# A nanobody against TonB from Marinomonas

The surface covered by this nanobody, on the energy transducer TonB from Marinomonas, was made up of β-strands, a neighboring loop and part of a helix. It offered nonpolar side chains for close packing, along with main-chain groups available for hydrogen bonding. All structures and effects on binding described here were computed, and are best read as plausible estimates rather than measurements.

Target sequence: MAHNKRYPRASRRRNEEGVVSLSFVAHADGSVSDVSITKSSGYKRLDNAVLDMIKRSVPLPVFTKGMVESELRINLPVSFKLSDYR

Starting nanobody: QVQLVESGGGLVQAGGSLRLSCAASGFLFSLNQMHWYRQAPGKEREWVAAISGDDGSTHYADSVKGRFTISRDNAKNTVYLQMNSLKPEDTAVYYCNVLSFGGGDGIDTYWGQGTQVTVSA

The predicted pose of the binder on its target:
Amino acid sequence: MAHNKRYPRASRRRNEEGVVSLSFVAHADGSVSDVSITKSSGYKRLDNAVLDMIKRSVPLPVFTKGMVESELRINLPVSFKLSDYR
Amino acid sequence: QVQLVESGGGLVQAGGSLRLSCAASGFLFSLNQMHWYRQAPGKEREWVAAISGDDGSTHYADSVKGRFTISRDNAKNTVYLQMNSLKPEDTAVYYCNVLSFGGGDGIDTYWGQGTQVTVSA
């Protein structure tokens, strides 16, 4: 049920934790553009995991269900904590 | 798990005011962007307002600018929608919404069950 966020194995072995802040533009068809990390976790491996994750999440479900807006900027934090993945 | 519970809806005369609340749990509330949507009978759900988690900036649909104010109280994990100068056209079920990682594959969207706002002429 809660296994879709890929916590990199190398990061788990090295006890790397943090929050990655992601920004992107979501479009009405569920596509995304202008993807960037606005605040790094401090670990490139965790940051890259979030960039890979957004690619896997397209098309976004929230923008395929009756949305009137053509696009909307989304700010999304992604947390990596070892206690969540034991 | 992510939970969103809206409240504060009701019946109000045109020109009146209501304040909606959305109590949230199961995610990093203070960092997440929160949204209000609404759906009138027979219409598609439409976006109303957003409040950023990182800088607190607010954004509104043109139809509600100047009348509605979104705000948040991070200590209470609650987002609010203050609705002033209400019009019959504002009649709808109002939904709180967040994008988060809650247990699905990738980014998931979460909705509350909604709260009915009815504005009489």
């Amino acid at each position: 049920m809660a296994h879709n966020k890929r916590y990199p194995r190398a990061s788990r072995r090295r006890n790397e934790e943090g929050v990655v802040s992601l920004s992107f533009v979501a479009h009405a068809d569920g596509s995304v553009s202008d993807v960037s990390i606005t605040k790094s976790s401090g670990y490139k491996r965790l940051d890259n995991a979030v960039l890979d994750m957004i690619k896997r999440s397209v098309p976004l479900p929230v923008f395929t269900k009756g949305m009137v807006e053509s696009e909307l900027r989304i700010n999304l934090p992604v947390s990596f904590k070892l206690s969540d993945y034991r | 798990q992510v939970q969103l519970v809206e409240s504060g809806g009701g019946l109000v005369q045109a020109g009146g005011s209501l304040r909606l609340s959305c109590a949230a749990s199961g995610f990093l509330f203070s960092l997440n962007q929160m949204h209000w949507y609404r759906q009138a009978p027979g219409k598609e759900r439409e976006w109303v307002a957003a409040i950023s988690g990182d800088d607190g900036s607010t954004h509104y649909a043109d139809s509600v600018k100047g009348r509605f104010t979104i705000s948040r109280d991070n200590a209470k994990n609650t987002v609010y929608l203050q609705m002033n100068s209400l019009k019959p056209e504002d009649t709808a079920v109002y939904y709180c919404n967040v994008l988060s990682f809650g247990g699905g594959d990738g980014i998931d969207t979460y909705w509350g069950q909604g709260t009915q706002v009815t504005v009489s002429a």

Residues are numbered sequentially along each chain, not by an antibody scheme. In the starting complex, the binder's CDR1 lay along a target strand, with L31 and N32 against target P77 and Q33 hydrogen-bonded to target R73 and N75. CDR3 supplied the hydrophobic side chains L99, F101 and I107, while framework residues met target V62, G66, E69 and L72. Each design was made from the current lead and compared with it, beginning with the starting nanobody.

## The rim of the site: CDR1, CDR2 and the middle of CDR3

The first design, L28Q in CDR1, left predicted affinity about the same. Leucine had only grazed target S79, and glutamine found no steady partner. Elsewhere, binder I107 lost its contact with target F24. A side chain so little engaged could apparently be either nonpolar or polar. The substitution was not kept.

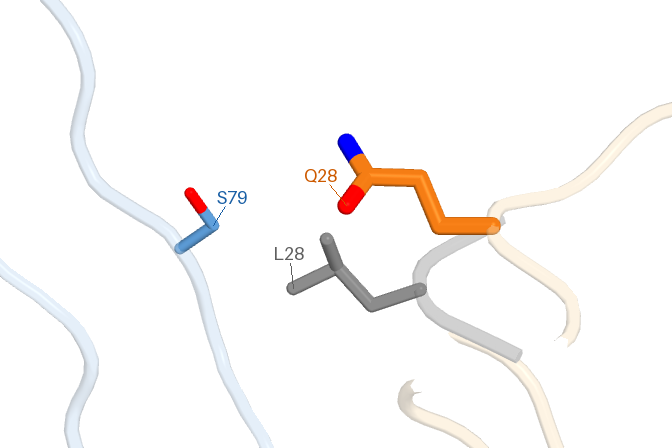
L28Q beside target S79, with the old side chain in gray, the new one in orange and the target's residues in blue. Here and below, any dashes link polar atoms that lie close in one sampled model; some don't hold up in repeat predictions, and the text doesn't count them.

D105L, in CDR3, was predicted to be harmless but no help. The aspartate had brushed target N4, whereas leucine made no lasting contact, and binder I107 again parted from target F24. A hydrophobic group generally pays only when it is buried, and this one seemed to find nothing to cover. The current lead was unchanged.

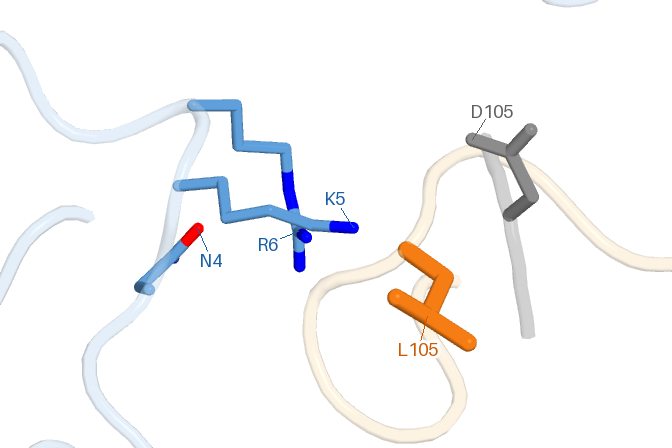
D105L with target N4, K5 and R6.

At the adjacent position, G104L brought neither a predicted gain nor a loss. Glycine had made glancing contact with target N4, and the new residue formed a hydrogen bond through its backbone to target R6. Binder Y37 also reached target F63, while binder I107 lost target F24. These changes may have offset one another or simply been minor, and G104L was set aside.

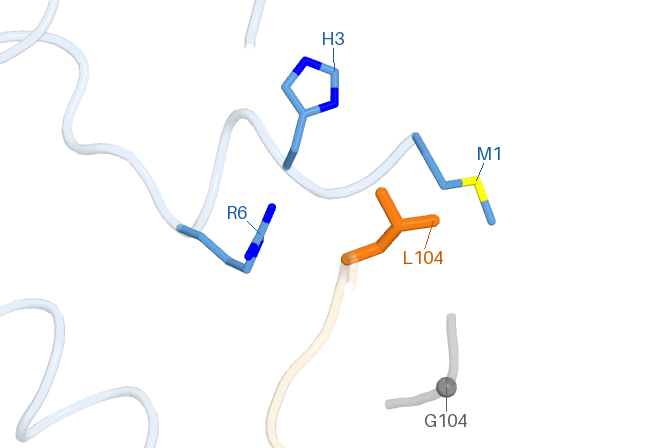
G104L with target M1, H3 and R6, the old binder superimposed on the new pose.

D54N+S100N, pairing substitutions in CDR2 and CDR3, was computed to be roughly neutral. Position 54 had no steady contact as either acid or amide, and asparagine at 100 skimmed target L76 just as serine had. Neither position appeared to bear much load, and neither substitution was carried forward.

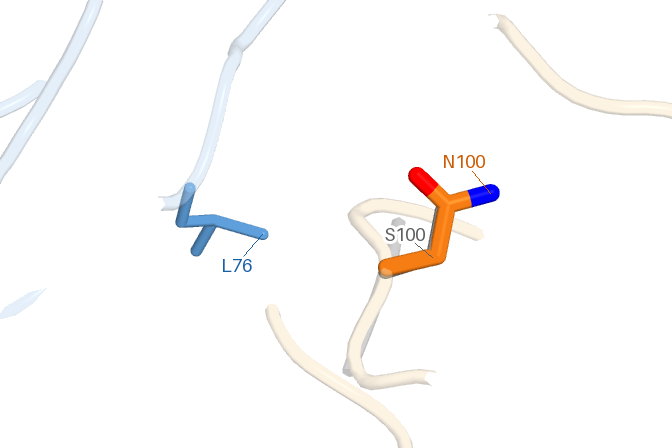
S100N beside target L76.

## CDR3 and the hydrophobic patch between helix and strand

The CDR3 design L99A+D105E was a poorer predicted binder. In the current lead, L99 rested against target I74 and D105 was only marginally in touch with target N4. The variant could not be placed reliably on the target, so its contacts were unknown. Shortening leucine to alanine removes nonpolar surface, which seemed a likelier cause than lengthening a peripheral acid, but the two substitutions were not separated. Both were dropped.

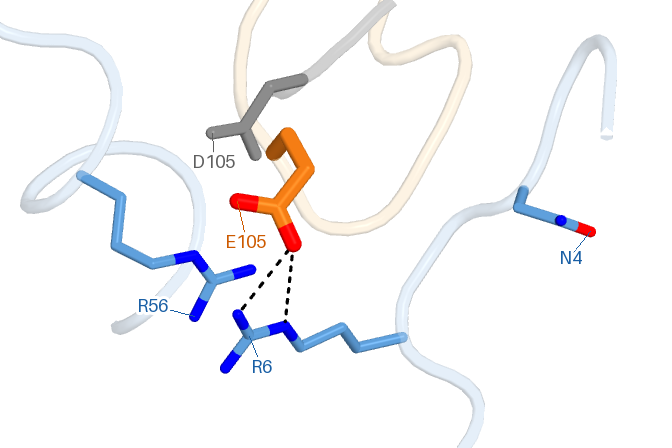
D105E with target N4, R6 and R56.

L99I+I107E gave a large predicted loss. Binder I107 had nestled among target F24, S57, L60 and L76, with its backbone hydrogen-bonded to S57, and L99 had lain on target I74. No dependable binding geometry emerged for the variant. Glutamate in such a nonpolar setting would have to shed water without meeting a countercharge, a plausible reason for the loss, although the altered branching at 99 may have contributed. The starting nanobody remained the current lead.

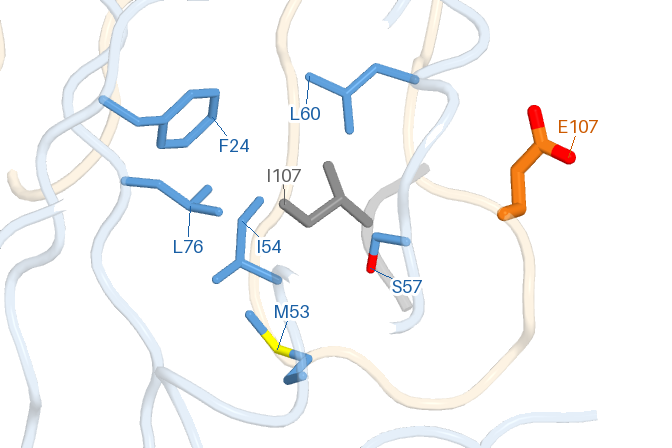
I107E among target F24, M53, I54, S57, L60 and L76, the variant superimposed on the earlier design's pose.

With I107L, predicted affinity was higher. Leucine kept the contact with target L76 but gave up those with F24, S57 and L60, including the backbone hydrogen bond. The binder shifted as a whole: its L31 reached target V19, framework R45 formed a main-chain hydrogen bond with the main chain of target V68, and the backbone of W47 bonded to target E69. Binder L99 left target I74.

Leucine is as large as isoleucine but branches one carbon farther from the backbone. That change in shape may have let the nanobody settle more favorably, with the benefit appearing away from the substitution itself. This design became the current lead.

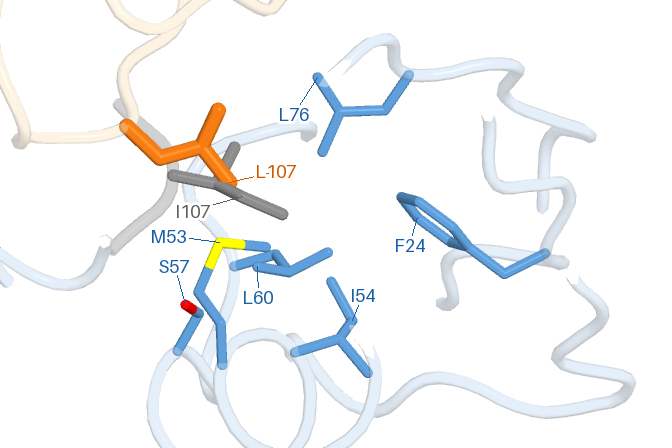
I107L with target F24, M53, I54, S57, L60 and L76.

F101S+L107I, which removed an aromatic ring and restored isoleucine, was computed to be unfavorable. The ring of F101 had pressed against target K5, M53 and V78, while serine only skirted K5 and the stretch from L76 to S79. Isoleucine at 107 contacted target M53, S57 and L60 as well as L76. The pose moved, binder R45 lost its main-chain bonds to target G66 and V68, and binder L28 replaced L31 against target V19. Because reversing I107L could by itself account for a loss, the cost of removing the ring remained uncertain. F101 and L107 were retained.

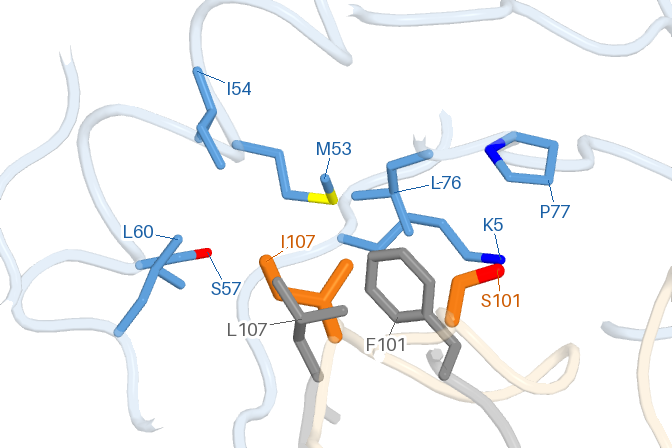
F101S+L107I with target K5, M53, S57, L60, L76 and P77 among the surrounding residues.

## The target loop around P61 and the strand around N75

T109H, near the end of CDR3, was predicted to be harmful. Threonine had sat against target P61. Histidine touched both P61 and V62 and hydrogen-bonded to their backbone, but the bonds from binder R45 to target G66 and V68 disappeared, as did that from binder W47 to target E69. The larger side chain probably won its local contacts at the expense of the framework's fit farther along the same loop. Threonine was kept.

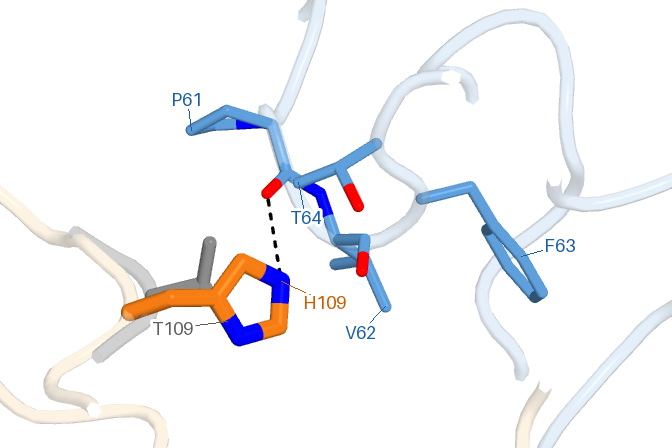
T109H against target P61, V62, F63 and T64.

In CDR1, L28R made little difference to predicted affinity. Where leucine had lightly touched target S79, arginine brought a positive charge close to that of target K81. Binder G104 gained a backbone hydrogen bond to target K5, and binder L107 and T109 picked up target N4 and V62, respectively. Against this, binder W47 lost its bond to target E69, and L99 its contact with target P61. Any repulsion was apparently weak or compensated, and the current lead stood.

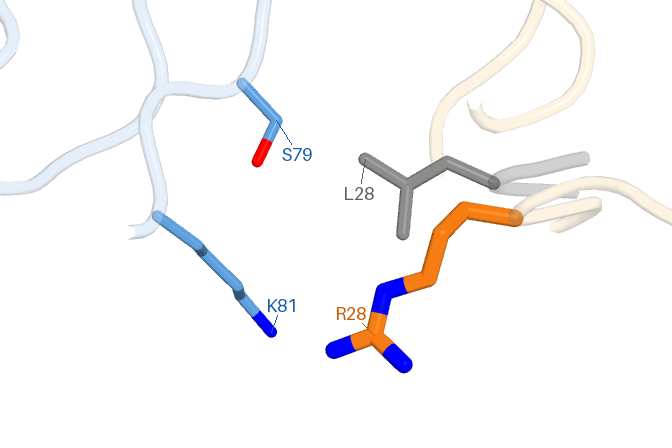
L28R near target S79 and K81.

The CDR2 substitution S52D produced a predicted gain. Both serine and aspartate hydrogen-bonded to target N75. Binder L107 added a contact with target N4, while binder Q33 lost its bond to the backbone of target R73. The contacts alone did not explain the gain, but a carboxylate is a stronger hydrogen-bond acceptor than a hydroxyl and may have suited the amide of N75 better. S52D joined I107L in the current lead.

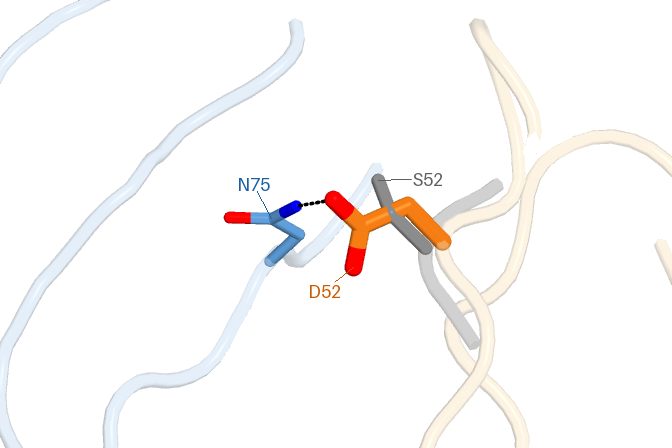
S52D beside target N75.

L31I+N32H, in CDR1, yielded a better predicted binder. The local partners stayed the same: target V19 and P77 for residue 31, and P77 for residue 32. Farther away, framework Y37 came against target L72 and binder L107 lost target N4. A histidine ring can lie favorably against proline, and isoleucine may have fitted this nonpolar spot more closely, but neither substitution could be credited alone. Both were carried into the current lead.

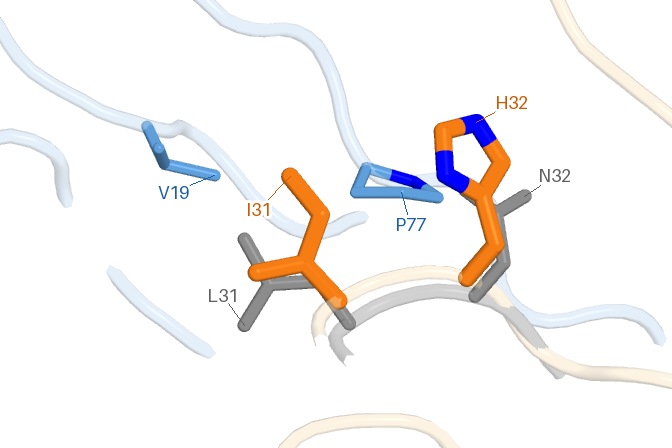
L31I+N32H with target V19 and P77.

When T109H was made in this new background, predicted affinity was lower. Histidine again bonded to the backbone of target P61 and V62, and it exchanged threonine's packing against P61 for contact with V62 and M67. Meanwhile binder Y37 lost target L72, binder E44 lost target M67, and binder D52 no longer bonded to target N75. As before, a closer local attachment seemed to disturb the wider interface, and the substitution was discarded.

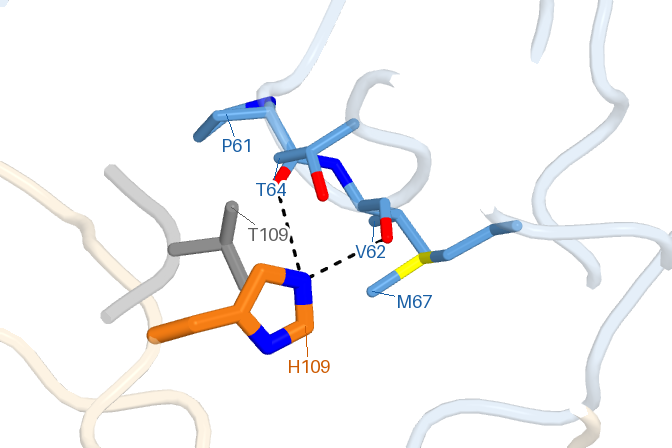
T109H with target P61, V62, T64 and M67.

I31G+D52F, spanning CDR1 and CDR2, resulted in a predicted loss. Without a side chain, residue 31 gave up its hold on target V19 and P77 and merely brushed the strand from N75 to P77. Phenylalanine at 52 lay against target R73 and N75 but could not supply aspartate's hydrogen bond.

The pose shifted, bringing binder L28 onto target P77 and allowing bonds from binder Q33 to the backbone of target R73 and from binder D54 to target N75. Binder Q33, Y37 and E44 lost their packing against target N75, L72 and M67, respectively. Either substitution could have caused the decline, and neither was kept.

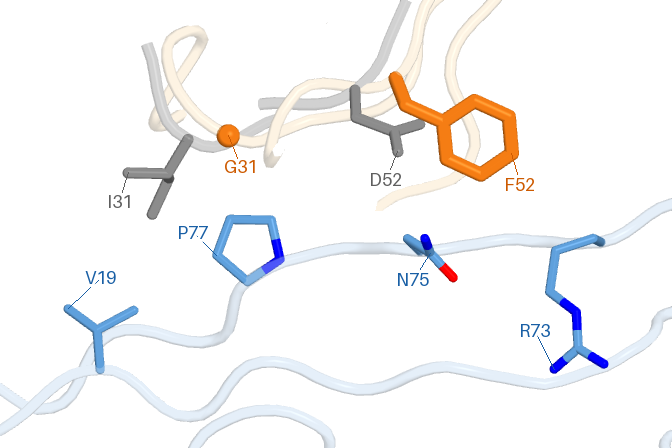
I31G+D52F with target V19, R73, N75 and P77.

D52E was predicted to be harmless, with no clear gain. Glutamate preserved the hydrogen bond to target N75 and also laid its longer chain against that residue. This agreed with the idea that the carboxylate mattered more than its exact reach. The current lead kept aspartate.

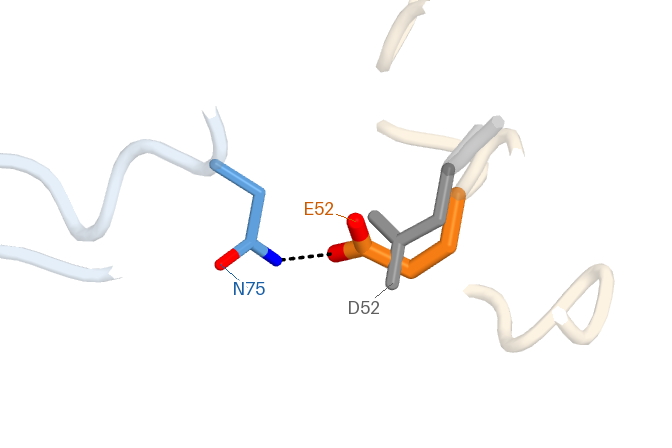
D52E beside target N75.

The CDR3 pair S100I+T109H was computed to be unfavorable. Residue 100 had no persistent target contact as serine or as isoleucine. In place of threonine's contact with target P61, histidine bonded to the backbone of target V62 and leaned on V62 and M67. Binder Y37, E44 and L99 lost target L72, M67 and P61, respectively. The resemblance to the designs with T109H alone suggested that histidine was responsible and that S100I did not rescue it. The pair was not adopted.

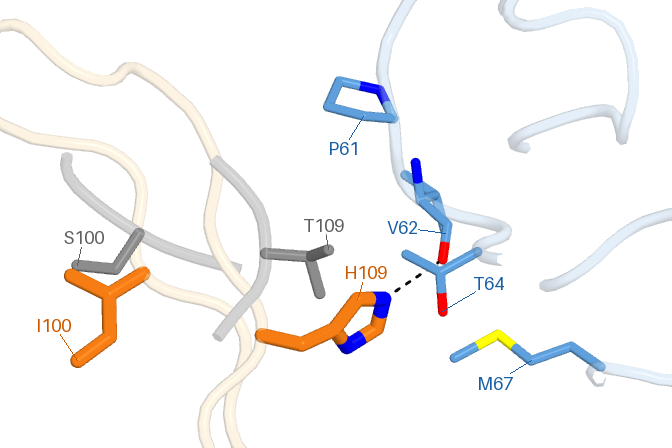
S100I+T109H with target P61, V62, T64 and M67.

## The interface as a whole

The best design overall was L31I+N32H+S52D+I107L, a far better predicted binder than the starting nanobody, and its interface was modelled with confidence.

Final nanobody: QVQLVESGGGLVQAGGSLRLSCAASGFLFSIHQMHWYRQAPGKEREWVAAIDGDDGSTHYADSVKGRFTISRDNAKNTVYLQMNSLKPEDTAVYYCNVLSFGGGDGLDTYWGQGTQVTVSA

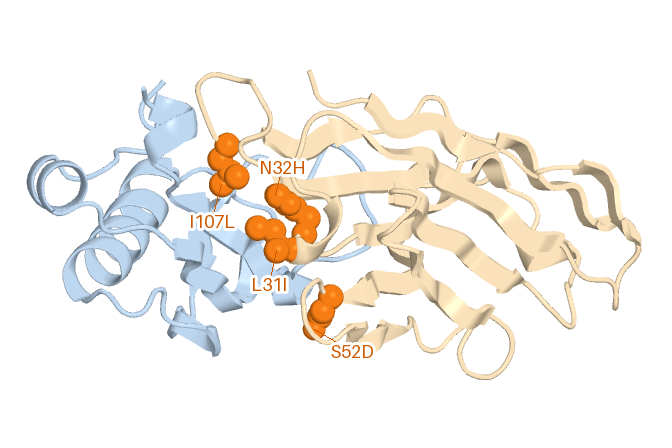
The whole final complex, with the target in pale blue, the binder in pale orange and the side chains that differ from the start as orange spheres.

The predictions favored a binder that covered this target's nonpolar surface with hydrophobic CDR3 side chains. Binder L99 lay against target P61, V62 and L76, binder F101 against target K5, M53 and V78, and binder L107 against target L76. Shape mattered at 107, where leucine was preferred to isoleucine despite touching less of the target. Support for L99 and F101 was less direct, since each was replaced only alongside another substitution.

Along the target strands, the favored arrangement placed binder I31 and H32 together over P77, with I31 also reaching V19. Binder Q33 bonded to the backbone of target N75, and an acidic side chain at 52, either aspartate or glutamate, gave N75 a further partner. At the target loop, the predictions favored compact threonine at binder position 109 and a close framework fit, with backbone bonds from R45 and W47 to target G66, V68 and E69, supported by packing from binder Y37, E44, E46 and W111.

The clearest thing to avoid was histidine at 109, whose added hydrogen bonds consistently came with losses elsewhere. Paired substitutions also argued, less conclusively, against a negative charge at 107, small side chains at 99 or 101, and glycine at 31 combined with phenylalanine at 52. Changes confined to the peripheral positions 28, 54, 100, 104 and 105 brought no predicted benefit. Overall, the predictions appeared to favor side chains that let the CDRs and framework engage together over those that only enriched their own contacts.